The surface this antibody covered on small ribosomal subunit protein uS8, from Archaea, was a patchwork of helices, strands and loops, rich in charged side chains. All our verdicts on binding came from assessing predicted structures, so both were computed rather than measured.

The target was: MRHDLLNDALVTLRHADQHGQGEVALAPASHLIGEVLRILREHHYVEEFTFVPTGRGGKYDVKLSRRINSCGVIKPRIAVPHRELERYESRFLPAQDFGLLVLSTNRGVITHQQARELKLGGRLIAYVY

The starting antibody Fv was: VH: QVQLVQSGAEVKKPGASVKVSCKASGYIFTYYYMHWVRQAPGQGLEWMGRILPDIGLTKYAPRLQDRVTMTRDTSTSTVYMELSSLRSEDTAVYYCARNMQTASNYWGQGTTVTVSS VL: DVVMTQSPLSLPVTLGQPASISCKSSQSLLNGKGHNTLNWFQQRPGQSPRRLIYWASKRASGVPDRFSGSGSGTDFTLKISRVEAEDVGVYYCMQDAQYPLTFGQGTRLEIK

The predicted pose of the binder on its target:
Amino acid sequence: MRHDLLNDALVTLRHADQHGQGEVALAPASHLIGEVLRILREHHYVEEFTFVPTGRGGKYDVKLSRRINSCGVIKPRIAVPHRELERYESRFLPAQDFGLLVLSTNRGVITHQQARELKLGGRLIAYVY
Amino acid sequence: QVQLVQSGAEVKKPGASVKVSCKASGYIFTYYYMHWVRQAPGQGLEWMGRILPDIGLTKYAPRLQDRVTMTRDTSTSTVYMELSSLRSEDTAVYYCARNMQTASNYWGQGTTVTVSS
Amino acid sequence: DVVMTQSPLSLPVTLGQPASISCKSSQSLLNGKGHNTLNWFQQRPGQSPRRLIYWASKRASGVPDRFSGSGSGTDFTLKISRVEAEDVGVYYCMQDAQYPLTFGQGTRLEIK
């Protein structure tokens, strides 16, 4: 069985938000999960998150506000040049300019809109809407 | 405990540049934007811009974009704001602040920059 | 740029009495997630600003419940139910709906 920490975190996050929970803990933490949570917070899908050190890699305490219609990982992590991002927008998001794709680039974790501005390609790792 | 500690006061002549630092501690530096806000004596607050420390992505206030540069050093968890071609109206207290677009409430202590002949 | 206009600019208040500060934006601050992206900050004399309210009506951590925010779209209000001596300072609204982030002119609250 293959462990995907980001997938586990996003499934837990989506379930908690859809059930109206005001907060949720995501464990174990990883830097990738933290960078995805930053994007979700910056785009108001979650209210806030805090890293809490624990003996097993830490956790995130996440404040929720019922703003996630859906989120999930994109598998496989498709390598996409910045010029082709619109094609994947229509594949994973329900409408034009609705929701976000999250990319992992050699410079960090960013949204598809940031990737276009910076003219950076990367690997698609998640969606949220 | 989150702390933002800024560099000390500066006195500059018109036409010079100033570089103010903001050292962060107590949190994961790359998870939060850092913003710069200034306040001229007796005046209100003016947002100058922000930087995402992870990749160095910046956004500047249009009125300052030709003169301001924000950078960071992830190894020391420090953000820098450089303002060039200084004028007397740039005399102000300069603040760093973590993530102004969220519930965050962490500000540096402020750095006074005085521009005088 | 979104212009933020506060009133009044000077607000003398008797201790224990309520205070109300208005902030109007030149554009709607309601985002696609249903949040009014309006913030209130307090700056006590000689101190850095601190956030009181975000999303128009949510209190930041550690902010007393005598502070409340309301409003939607373009018209917003900060209320202090009972003014205390420690509330002296300048209050700013700020929008974060779009760049550049912009502040109101500030409202100076003083005890008369």
């Amino acid at each position: 069985m293959r462990h995907d920490l980001l997938n586990d975190a996003l499934v837990t996050l989506r379930h908690a938000d859809q059930h109206g929970q005001g907060e949720v803990a995501l464990a174990p933490a990883s830097h990738l999960i933290g960078e995805v949570l930053r994007i979700l917070r910056e785009h108001h899908y979650v209210e806030e998150f805090t890293f809490v050190p624990t003996g097993r890699g830490g956790k995130y305490d996440v404040k929720l506000s019922r703003r996630i219609n859906s989120c999930g990982v994109i598998k496989p992590r498709i390598a996409v040049p910045h010029r082709e991002l619109e094609r994947y927008e229509s594949r994973f998001l329900p409408a034009q300019d609705f929701g976000l794709l999250v990319l992992s680039t050699n410079r960090g974790v960013i949204t598809h809109q940031q990737a276009r501005e910076l003219k950076l390609g990367g690997r698609l790792i998640a969606y949220v809407y | 405990q989150v702390q933002l500690v800024q560099s000390g006061a500066e006195v500059k002549k018109p036409g010079a540049s100033v570089k103010v630092s903001c050292k962060a501690s107590g949190y994961i530096f790359t998870y939060y934007y850092m913003h710069w806000v200034r306040q001229a004596p007796g005046q209100g607050l003016e947002w100058m811009g922000r930087i995402l420390p992870d990749i160095g992505l910046t956004k500047y206030a249009p009125r300052l974009q030709d003169r301001v540069t924000m950078t960071r050093d992830t190894s020391t968890s420090t953000v820098y704001m450089e303002l060039s071609s200084l004028r007397s109206e740039d005399t102000a207290v300069y603040y760093c602040a973590r993530n102004m677009q969220t519930a965050s409430n962490y500000w540096g202590q402020g750095t006074t920059v005085t521009v005088s002949s | 740029d979104v212009v933020m206009t506060q009133s009044p600019l000077s607000l003398p208040v008797t201790l224990g009495q309520p205070a109300s500060i208005s902030c109007k934006s030149s554009q709607s601050l309601l985002n696609g997630k249903g949040h009014n992206t309006l913030n209130w900050f307090q700056q006590r004399p000689g101190q850095s600003p601190r956030r009181l309210i975000y999303w128009a009506s949510k209190r930041a951590s550690g902010v007393p419940d005598r502070f409340s925010g309301s409003g939607s779209g373009t018209d917003f209000t900060l209320k202090i139910s009972r003014v205390e001596a420690e509330d002296v300072g300048v209050y700013y609204c700020m929008q974060d709906a779009q760049y550049p982030l912009t502040f109101g002119q500030g409202t100076r609250l003083e005890i008369k």

Antibody residues carry H: for the heavy chain or L: for the light, numbered sequentially along each chain. Residues without a prefix belong to the target.

At the outset, the first heavy-chain loop, CDR-H1, lay across the helix bearing Glu35, Arg41 and Glu42 and the strand bearing Phe49. CDR-H2 reached over to Arg107, Gln114 and Leu118, while CDR-H3 met Arg41 and Glu42. The light chain covered His44, Tyr45, Glu47, Ser65 and Arg67.

## Mutant 1

We begin with H:D54L/L:K33V, which was predicted to bind more strongly than the starting design. H:Asp54 had held a negative charge close to Glu35, whereas leucine packed against Glu35 and Gly108. In CDR-L1, valine kept the lysine's packing with His44, Tyr45 and Arg67, and its backbone hydrogen bond to Arg67. Relief of charge repulsion was a plausible explanation, though the edits were not tested separately. Both were carried forward.

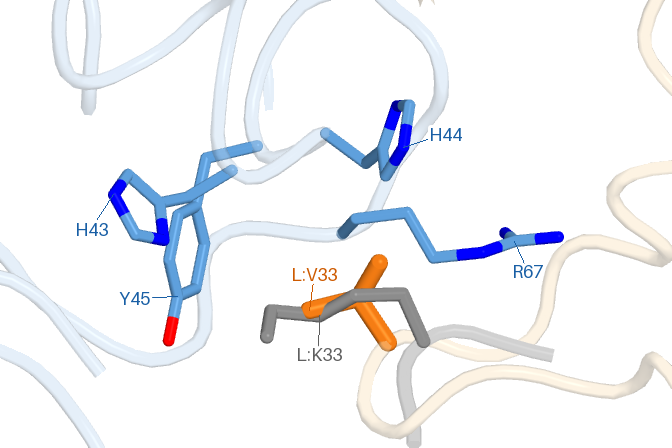
Here is L:K33V, with the old side chain gray, the new one orange, and target residues His43, His44, Tyr45 and Arg67 blue. In every panel, a dashed line is a polar contact in that particular model; the discussion ignores those that don't recur across predictions.

## Mutant 2

With H:Y32W/L:Y54H, predicted binding deteriorated sharply from the best design so far. H:Tyr32 had rested on Arg41 and hydrogen-bonded to the Phe49 backbone, while the framework residue L:Tyr54 had packed against Glu47 and hydrogen-bonded to it. The mutant could not be placed reliably, so its contacts were unknown. Both replacements were aromatic, but perhaps they lacked the reach of a tyrosine hydroxyl. Neither was kept.

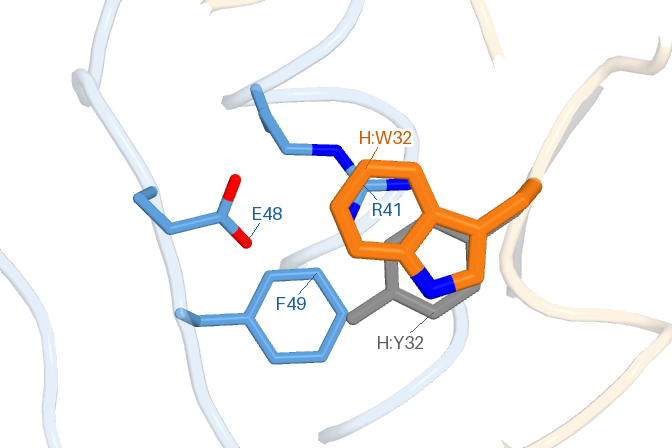
H:Y32W is shown beside Arg41, Glu48 and Phe49.

## Mutant 3

H:Y32Q/H:Y33N was flagged for a large predicted loss of affinity against mutant 1. Next to H:Tyr32 in CDR-H1, H:Tyr33 had lain against Glu42 and hydrogen-bonded to Gln114. No dependable arrangement emerged for the mutant. Amides can form hydrogen bonds too, so the missing length and flat surface of the rings may have been the trouble.

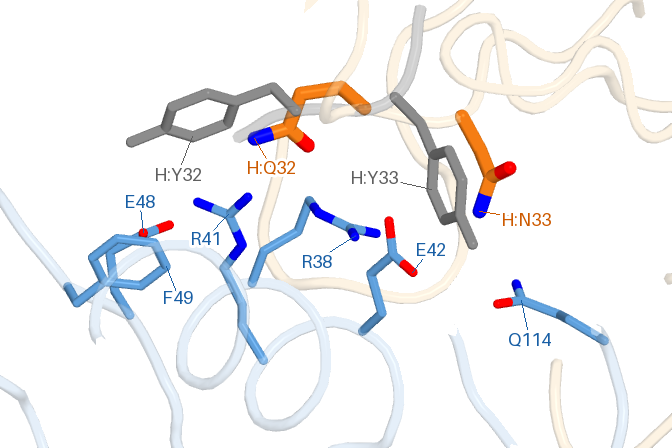
H:Y32Q/H:Y33N appears with Arg38, Arg41, Glu42, Phe49 and Gln114.

## Mutant 4

H:I55E/L:D96H was classed as strongly affinity-lowering in the predictions. In the best design so far, H:Ile55 of CDR-H2 packed against Arg107 and Ile110, while L:Asp96 of CDR-L3 only grazed His44. The mutant's position was uncertain. Glutamate might seem a natural partner for arginine, but putting a charge beside the nonpolar Ile110 could have been costly.

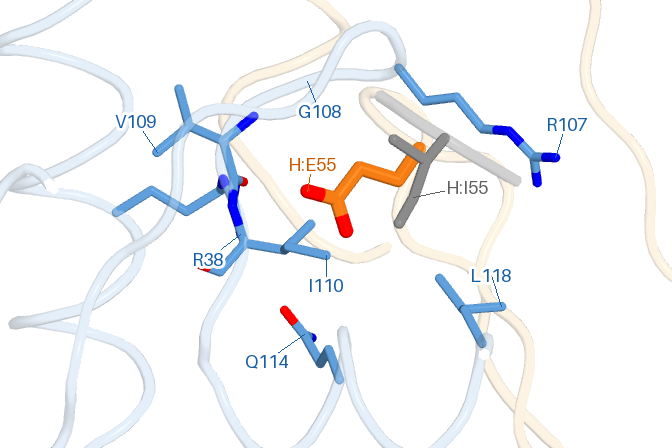
H:I55E is laid onto the earlier design's pose, near Arg107, Gly108, Val109 and Ile110.

## Mutant 5

For H:Y31T/H:L57V, the computed call was much weaker binding than mutant 1. H:Tyr31 had covered Gly34, Glu35 and Phe49, hydrogen-bonding to Tyr60 and, through its own backbone, to Arg41. H:Leu57 had leaned on Gln114 and Leu118. Both replacements were shorter and presumably fell short of those partners, although there was no trustworthy complex to confirm it.

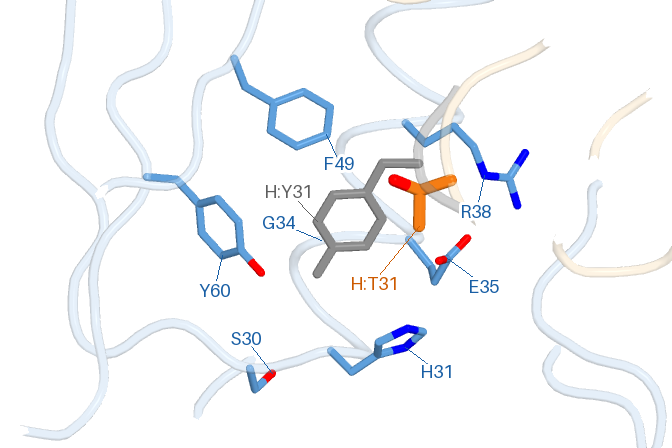
H:Y31T is overlaid on the earlier pose, among Gly34, Glu35, Phe49 and Tyr60.

## Mutant 6

Next came H:N99W/H:T102W in CDR-H3, predicted to be a far weaker binder than the best design so far. H:Asn99 had hydrogen-bonded to Glu42, and H:Thr102 had sat against Arg41. The mutant found no convincing fit. Two tryptophans may simply have been too bulky for the space beside this helix.

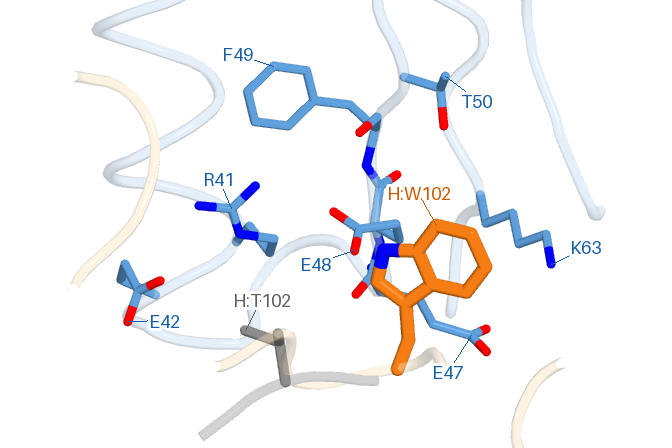
H:T102W is placed on the earlier pose, with Arg41, Glu42, Glu47 and Glu48.

## Mutant 7

With H:T30K/H:N99H, modelled binding fell steeply from that of mutant 1. The edits replaced two hydrogen-bond partners of the helix, H:Thr30 for Glu35 and H:Asn99 for Glu42. Lysine could in principle pair with glutamate, but the binding geometry was left unresolved. Complementary charge apparently could not make up for the changes in shape.

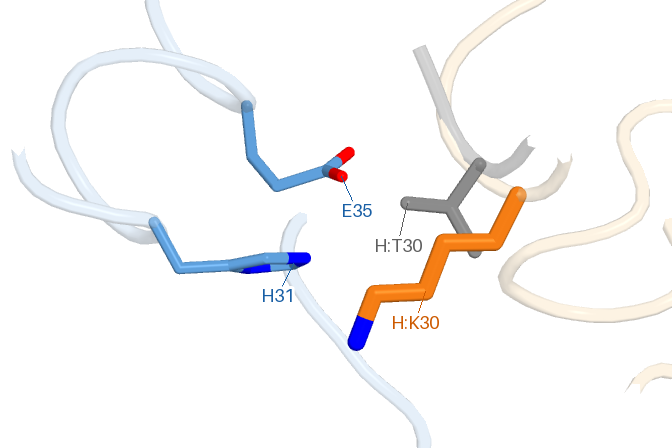
H:T30K is superimposed on the earlier pose, beside His31 and Glu35.

## Mutant 8

H:T30N/H:Y31N raised a flag for a severe drop in expected affinity against the best design so far. These neighbors had both touched Glu35, with the tyrosine also reaching Phe49 and Tyr60. Where the asparagines would sit was unclear. They kept polar groups but offered no ring, which may have been needed to bridge helix and strands.

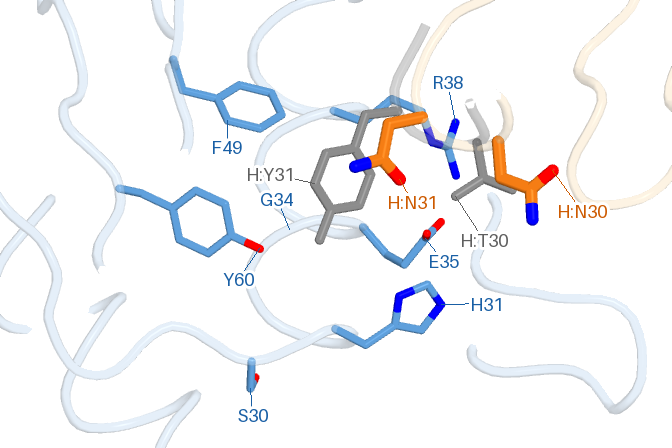
H:T30N/H:Y31N is drawn with Gly34, Glu35, Phe49 and Tyr60.

## Mutant 9

H:I55E/L:W55R was predicted to lower affinity greatly relative to mutant 1. L:Trp55, in CDR-L2, had spread its ring over Glu47 and Ser65, so each edit traded a packing side chain for a charged one. No reliable placement resulted. Glutamate at H:55 had now fared badly twice, but always with another edit, leaving its own share uncertain.

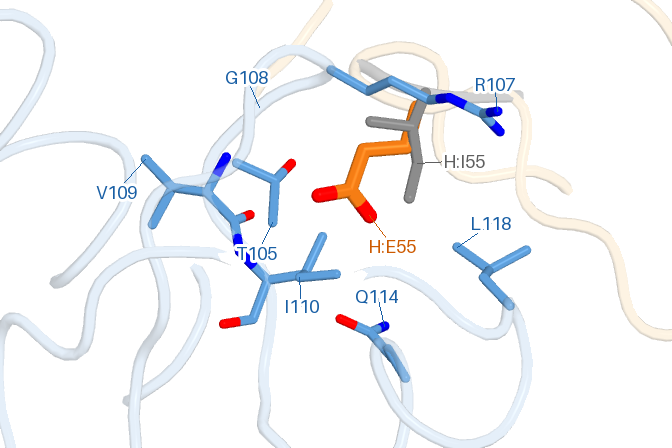
H:I55E is mapped onto the earlier pose, with Arg107, Ile110, Gln114 and Leu118.

## Mutant 10

The computed verdict on L:H35L/L:T37S was weaker binding than the best design so far. In CDR-L1, L:Leu35 packed against Arg67 as the histidine had, while L:Ser37 lost the threonine's faint touch on His44. The antibody also shifted, and Glu35 lost both its hydrogen bond with H:Thr30 and its packing with H:Tyr31. Light-chain edits may therefore have exacted their price on the heavy chain.

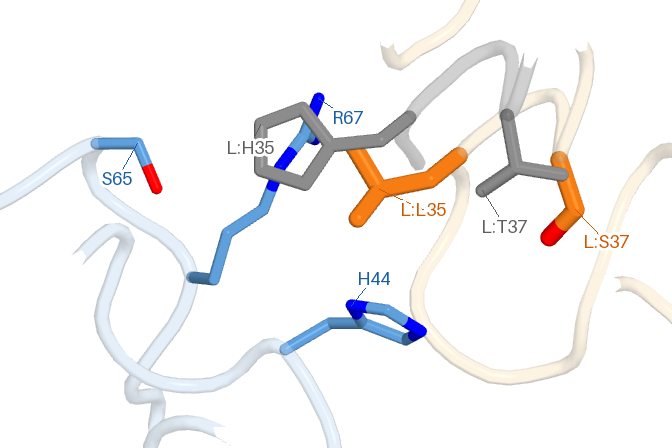
L:H35L/L:T37S is seen with His44, Ser65 and Arg67.

## Mutant 11

Compared with mutant 1, H:T30H/H:Y31T was expected to be much the weaker binder. A larger ring replaced the threonine that bonded to Glu35, and a small side chain replaced the tyrosine over Gly34 and Phe49. The new contacts could not be established. Every mutant lacking H:Tyr31 had done poorly, suggesting that its ring mattered, though none changed it alone.

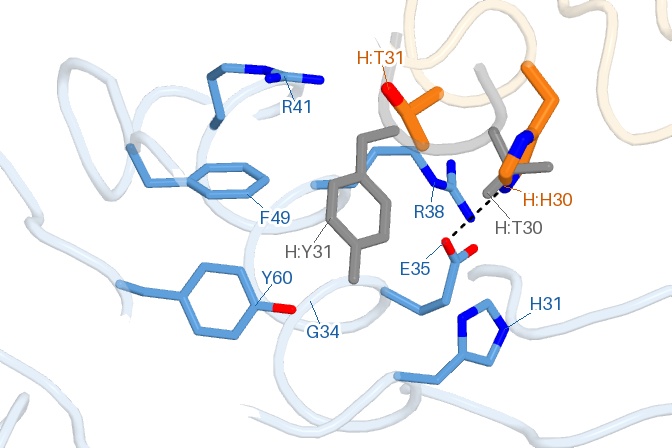
H:T30H/H:Y31T appears among His31, Gly34, Glu35, Phe49 and Tyr60.

## Mutant 12

For H:Y32N/L:D96S, predicted binding deteriorated badly, leaving mutant 1 as the best design so far. The modelled complex was too uncertain to read. Since L:Asp96 had hardly met His44, the likelier cause was losing H:Tyr32, whose span from Arg41 to the Phe49 backbone would be hard for asparagine to match.

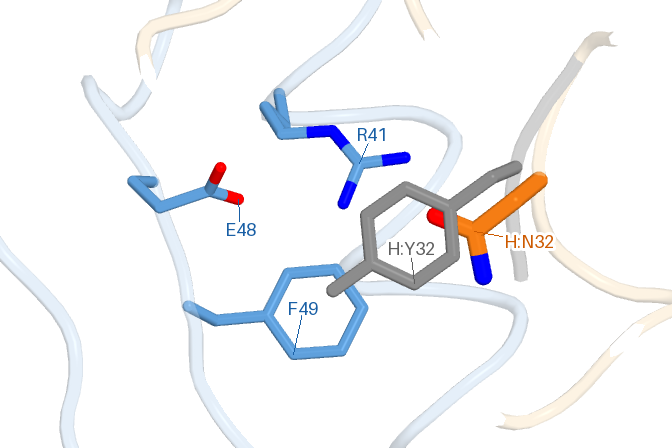
H:Y32N is set onto the earlier pose, next to Arg41, Glu48 and Phe49.

## Mutant 13

H:Q101T/L:T37L was flagged for a predicted gain in affinity over mutant 1. L:Leu37 packed against His44, which threonine had only brushed. H:Gln101 had skimmed Glu42 and His44, and its replacement skimmed only His44. Elsewhere, H:Ser104 gained a hydrogen bond to Glu48, while Glu35 lost its contacts with H:Thr30 and H:Tyr31, and Glu42 its bond with H:Asn99. The added contacts apparently outweighed the losses, and both edits were carried forward.

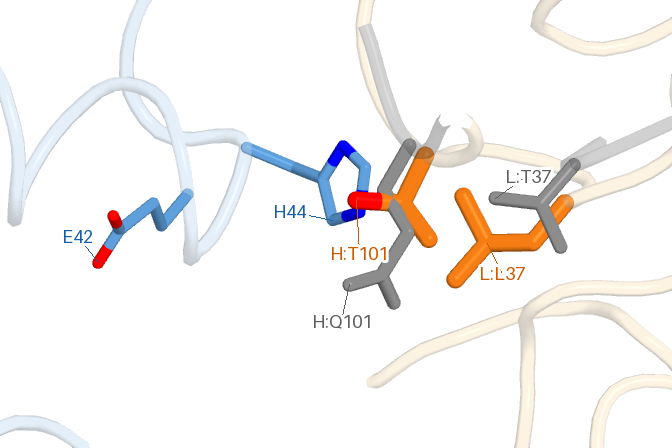
H:Q101T/L:T37L is shown with Glu42 and His44.

## Mutant 14

H:T102Q/L:N31L was rated as sharply lowering computed affinity relative to mutant 13. Locally, contacts increased. H:Gln102 kept the packing against Arg41 and added hydrogen bonds to that residue's backbone and to His44, while L:Leu31 settled against His44, which asparagine had scarcely reached. But L:Val33 lost its packing with Tyr45 and Arg67 and its backbone bond to Arg67. That hold was perhaps worth more than the additions, and the edits were dropped.

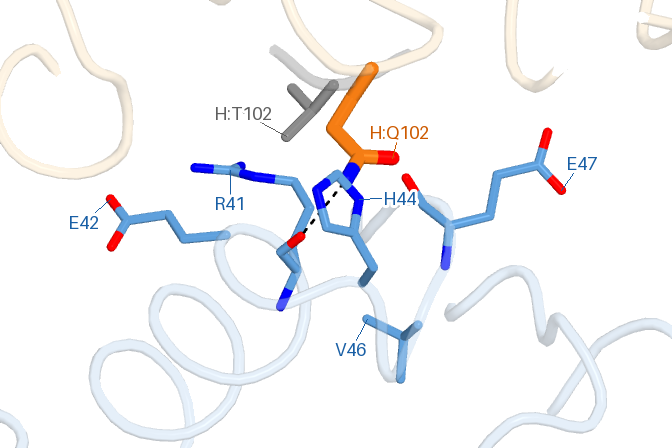
H:T102Q is pictured with Arg41, Glu42, His44, Val46 and Glu47.

## Mutant 15

On L:H35K/L:L37Y, the prediction was greatly weakened binding. In the best design so far, L:His35 packed against His44 and Arg67 and hydrogen-bonded to Ser65 and Arg67, with L:Leu37 also on His44. The mutant had no well-defined position. Lysine may have been repelled by Arg67, or tyrosine may have crowded His44.

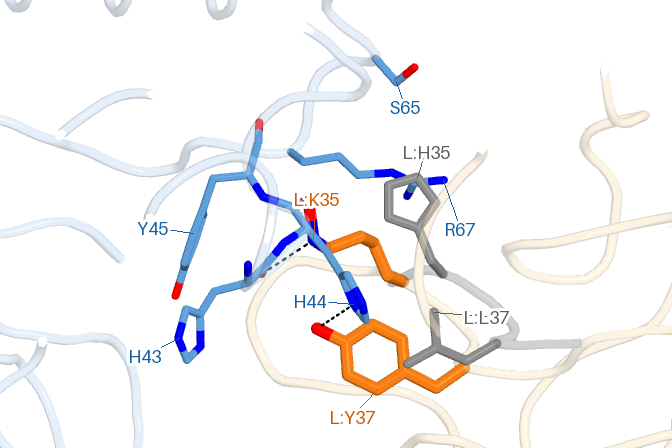
L:H35K/L:L37Y is drawn near His43, His44, Tyr45, Ser65 and Arg67.

## Mutant 16

Against mutant 13, H:Y33R/L:W55S was modelled as a far weaker binder. H:Tyr33 had linked Glu42 and Gln114, while L:Trp55 had covered Glu47 and Ser65 and, in this background, hydrogen-bonded to His44. With no credible structure for the mutant, we can only infer that any attraction between arginine and Glu42 failed to repay the loss of two aromatic surfaces.

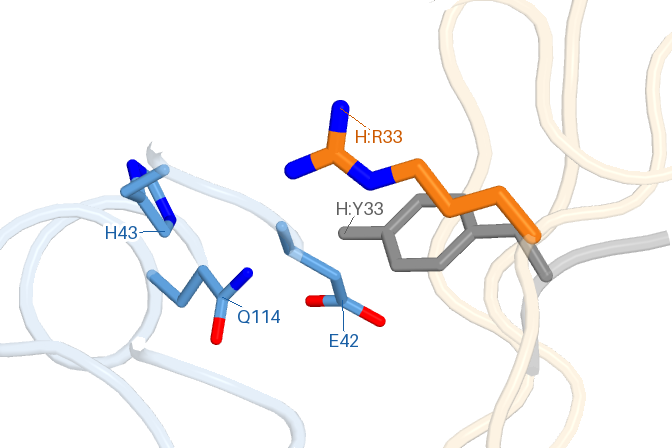
H:Y33R is displayed with Glu42, His43 and Gln114.

## Mutant 17

With L:V33K/L:H35L, predicted binding improved greatly over mutant 13. L:Lys33 kept valine's contacts with Tyr45 and Arg67, and added packing against His44 and a hydrogen bond to the His43 backbone, as suits a long chain ending in an amine. L:Leu35 gave up histidine's hydrogen bonds but still packed against His44 and Arg67. Elsewhere, H:Thr30 and H:Tyr31 regained Glu35, the H:Ser104 backbone bonded to Glu48, and L:Trp55 lost its bond to His44.

Recall that L:H35L was part of a setback in mutant 10, and that mutant 1 advanced while removing this lysine. The outcomes seemed to depend on the accompanying residues, here perhaps L:Leu37. Both edits were kept.

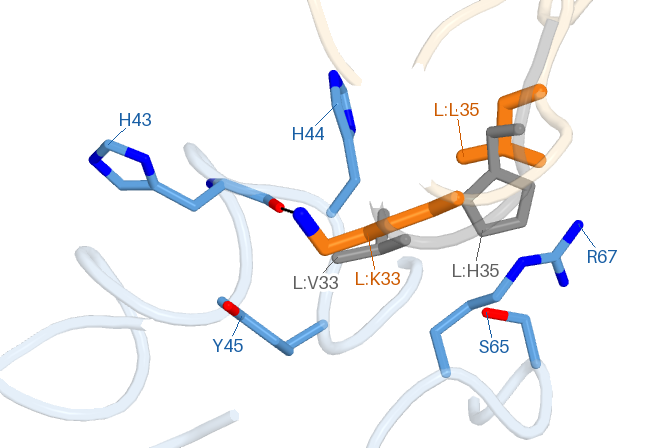
L:V33K/L:H35L is shown alongside His43, His44, Tyr45, Ser65 and Arg67.

## What the predictions favored

Mutant 17 was the best design overall, with a confidently modelled interface and far stronger predicted binding than the start. It differed from the start by H:D54L/H:Q101T/L:H35L/L:T37L.

Its sequence was: VH: QVQLVQSGAEVKKPGASVKVSCKASGYIFTYYYMHWVRQAPGQGLEWMGRILPLIGLTKYAPRLQDRVTMTRDTSTSTVYMELSSLRSEDTAVYYCARNMTTASNYWGQGTTVTVSS VL: DVVMTQSPLSLPVTLGQPASISCKSSQSLLNGKGLNLLNWFQQRPGQSPRRLIYWASKRASGVPDRFSGSGSGTDFTLKISRVEAEDVGVYYCMQDAQYPLTFGQGTRLEIK

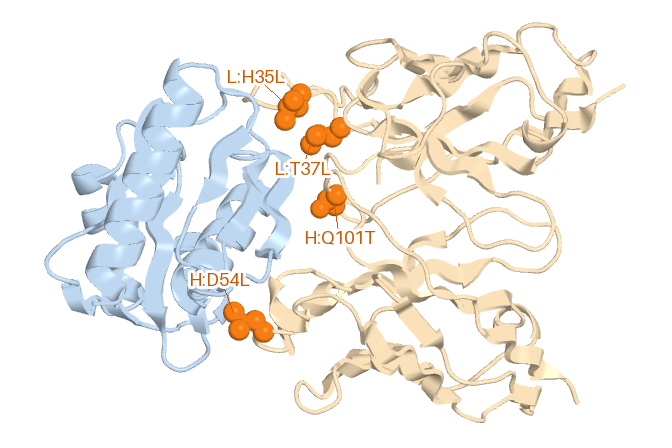
The whole final complex has the target in pale blue, the binder in pale orange, and side chains that differ from the start as orange spheres.

So what did this target want? Because edits came in pairs, the lessons for single positions are inferences. Despite the surface charge, the predictions favored aromatic side chains that could both pack and hydrogen-bond: H:Tyr31, H:Tyr32 and H:Tyr33 along the Glu35 to Glu42 helix, and L:Tyr54 beside L:Trp55 over Glu47, where L:Lys58 supplied a salt bridge.

They favored aliphatic residues in CDR-H2, with H:Leu54 against Glu35, H:Ile55 against Arg107 and Ile110, and H:Leu57 against Gln114 and Leu118. Around His44 and Arg67, the preferred combination was the long L:Lys33 with L:Leu35 and L:Leu37. Small hydroxyl-bearing residues completed the fit, as H:Thr30, H:Thr101 and H:Ser104 hydrogen-bonded to Glu35, Glu42 and Glu48 respectively, and H:Thr102 rested on Arg41.

The predictions argued against acidic residues at H:54 and H:55, replacing the interface tyrosines or tryptophan, and enlarging H:30, H:99 or H:102. They also disfavored gaining local contacts at the expense of the light chain's hold on Tyr45 and Arg67.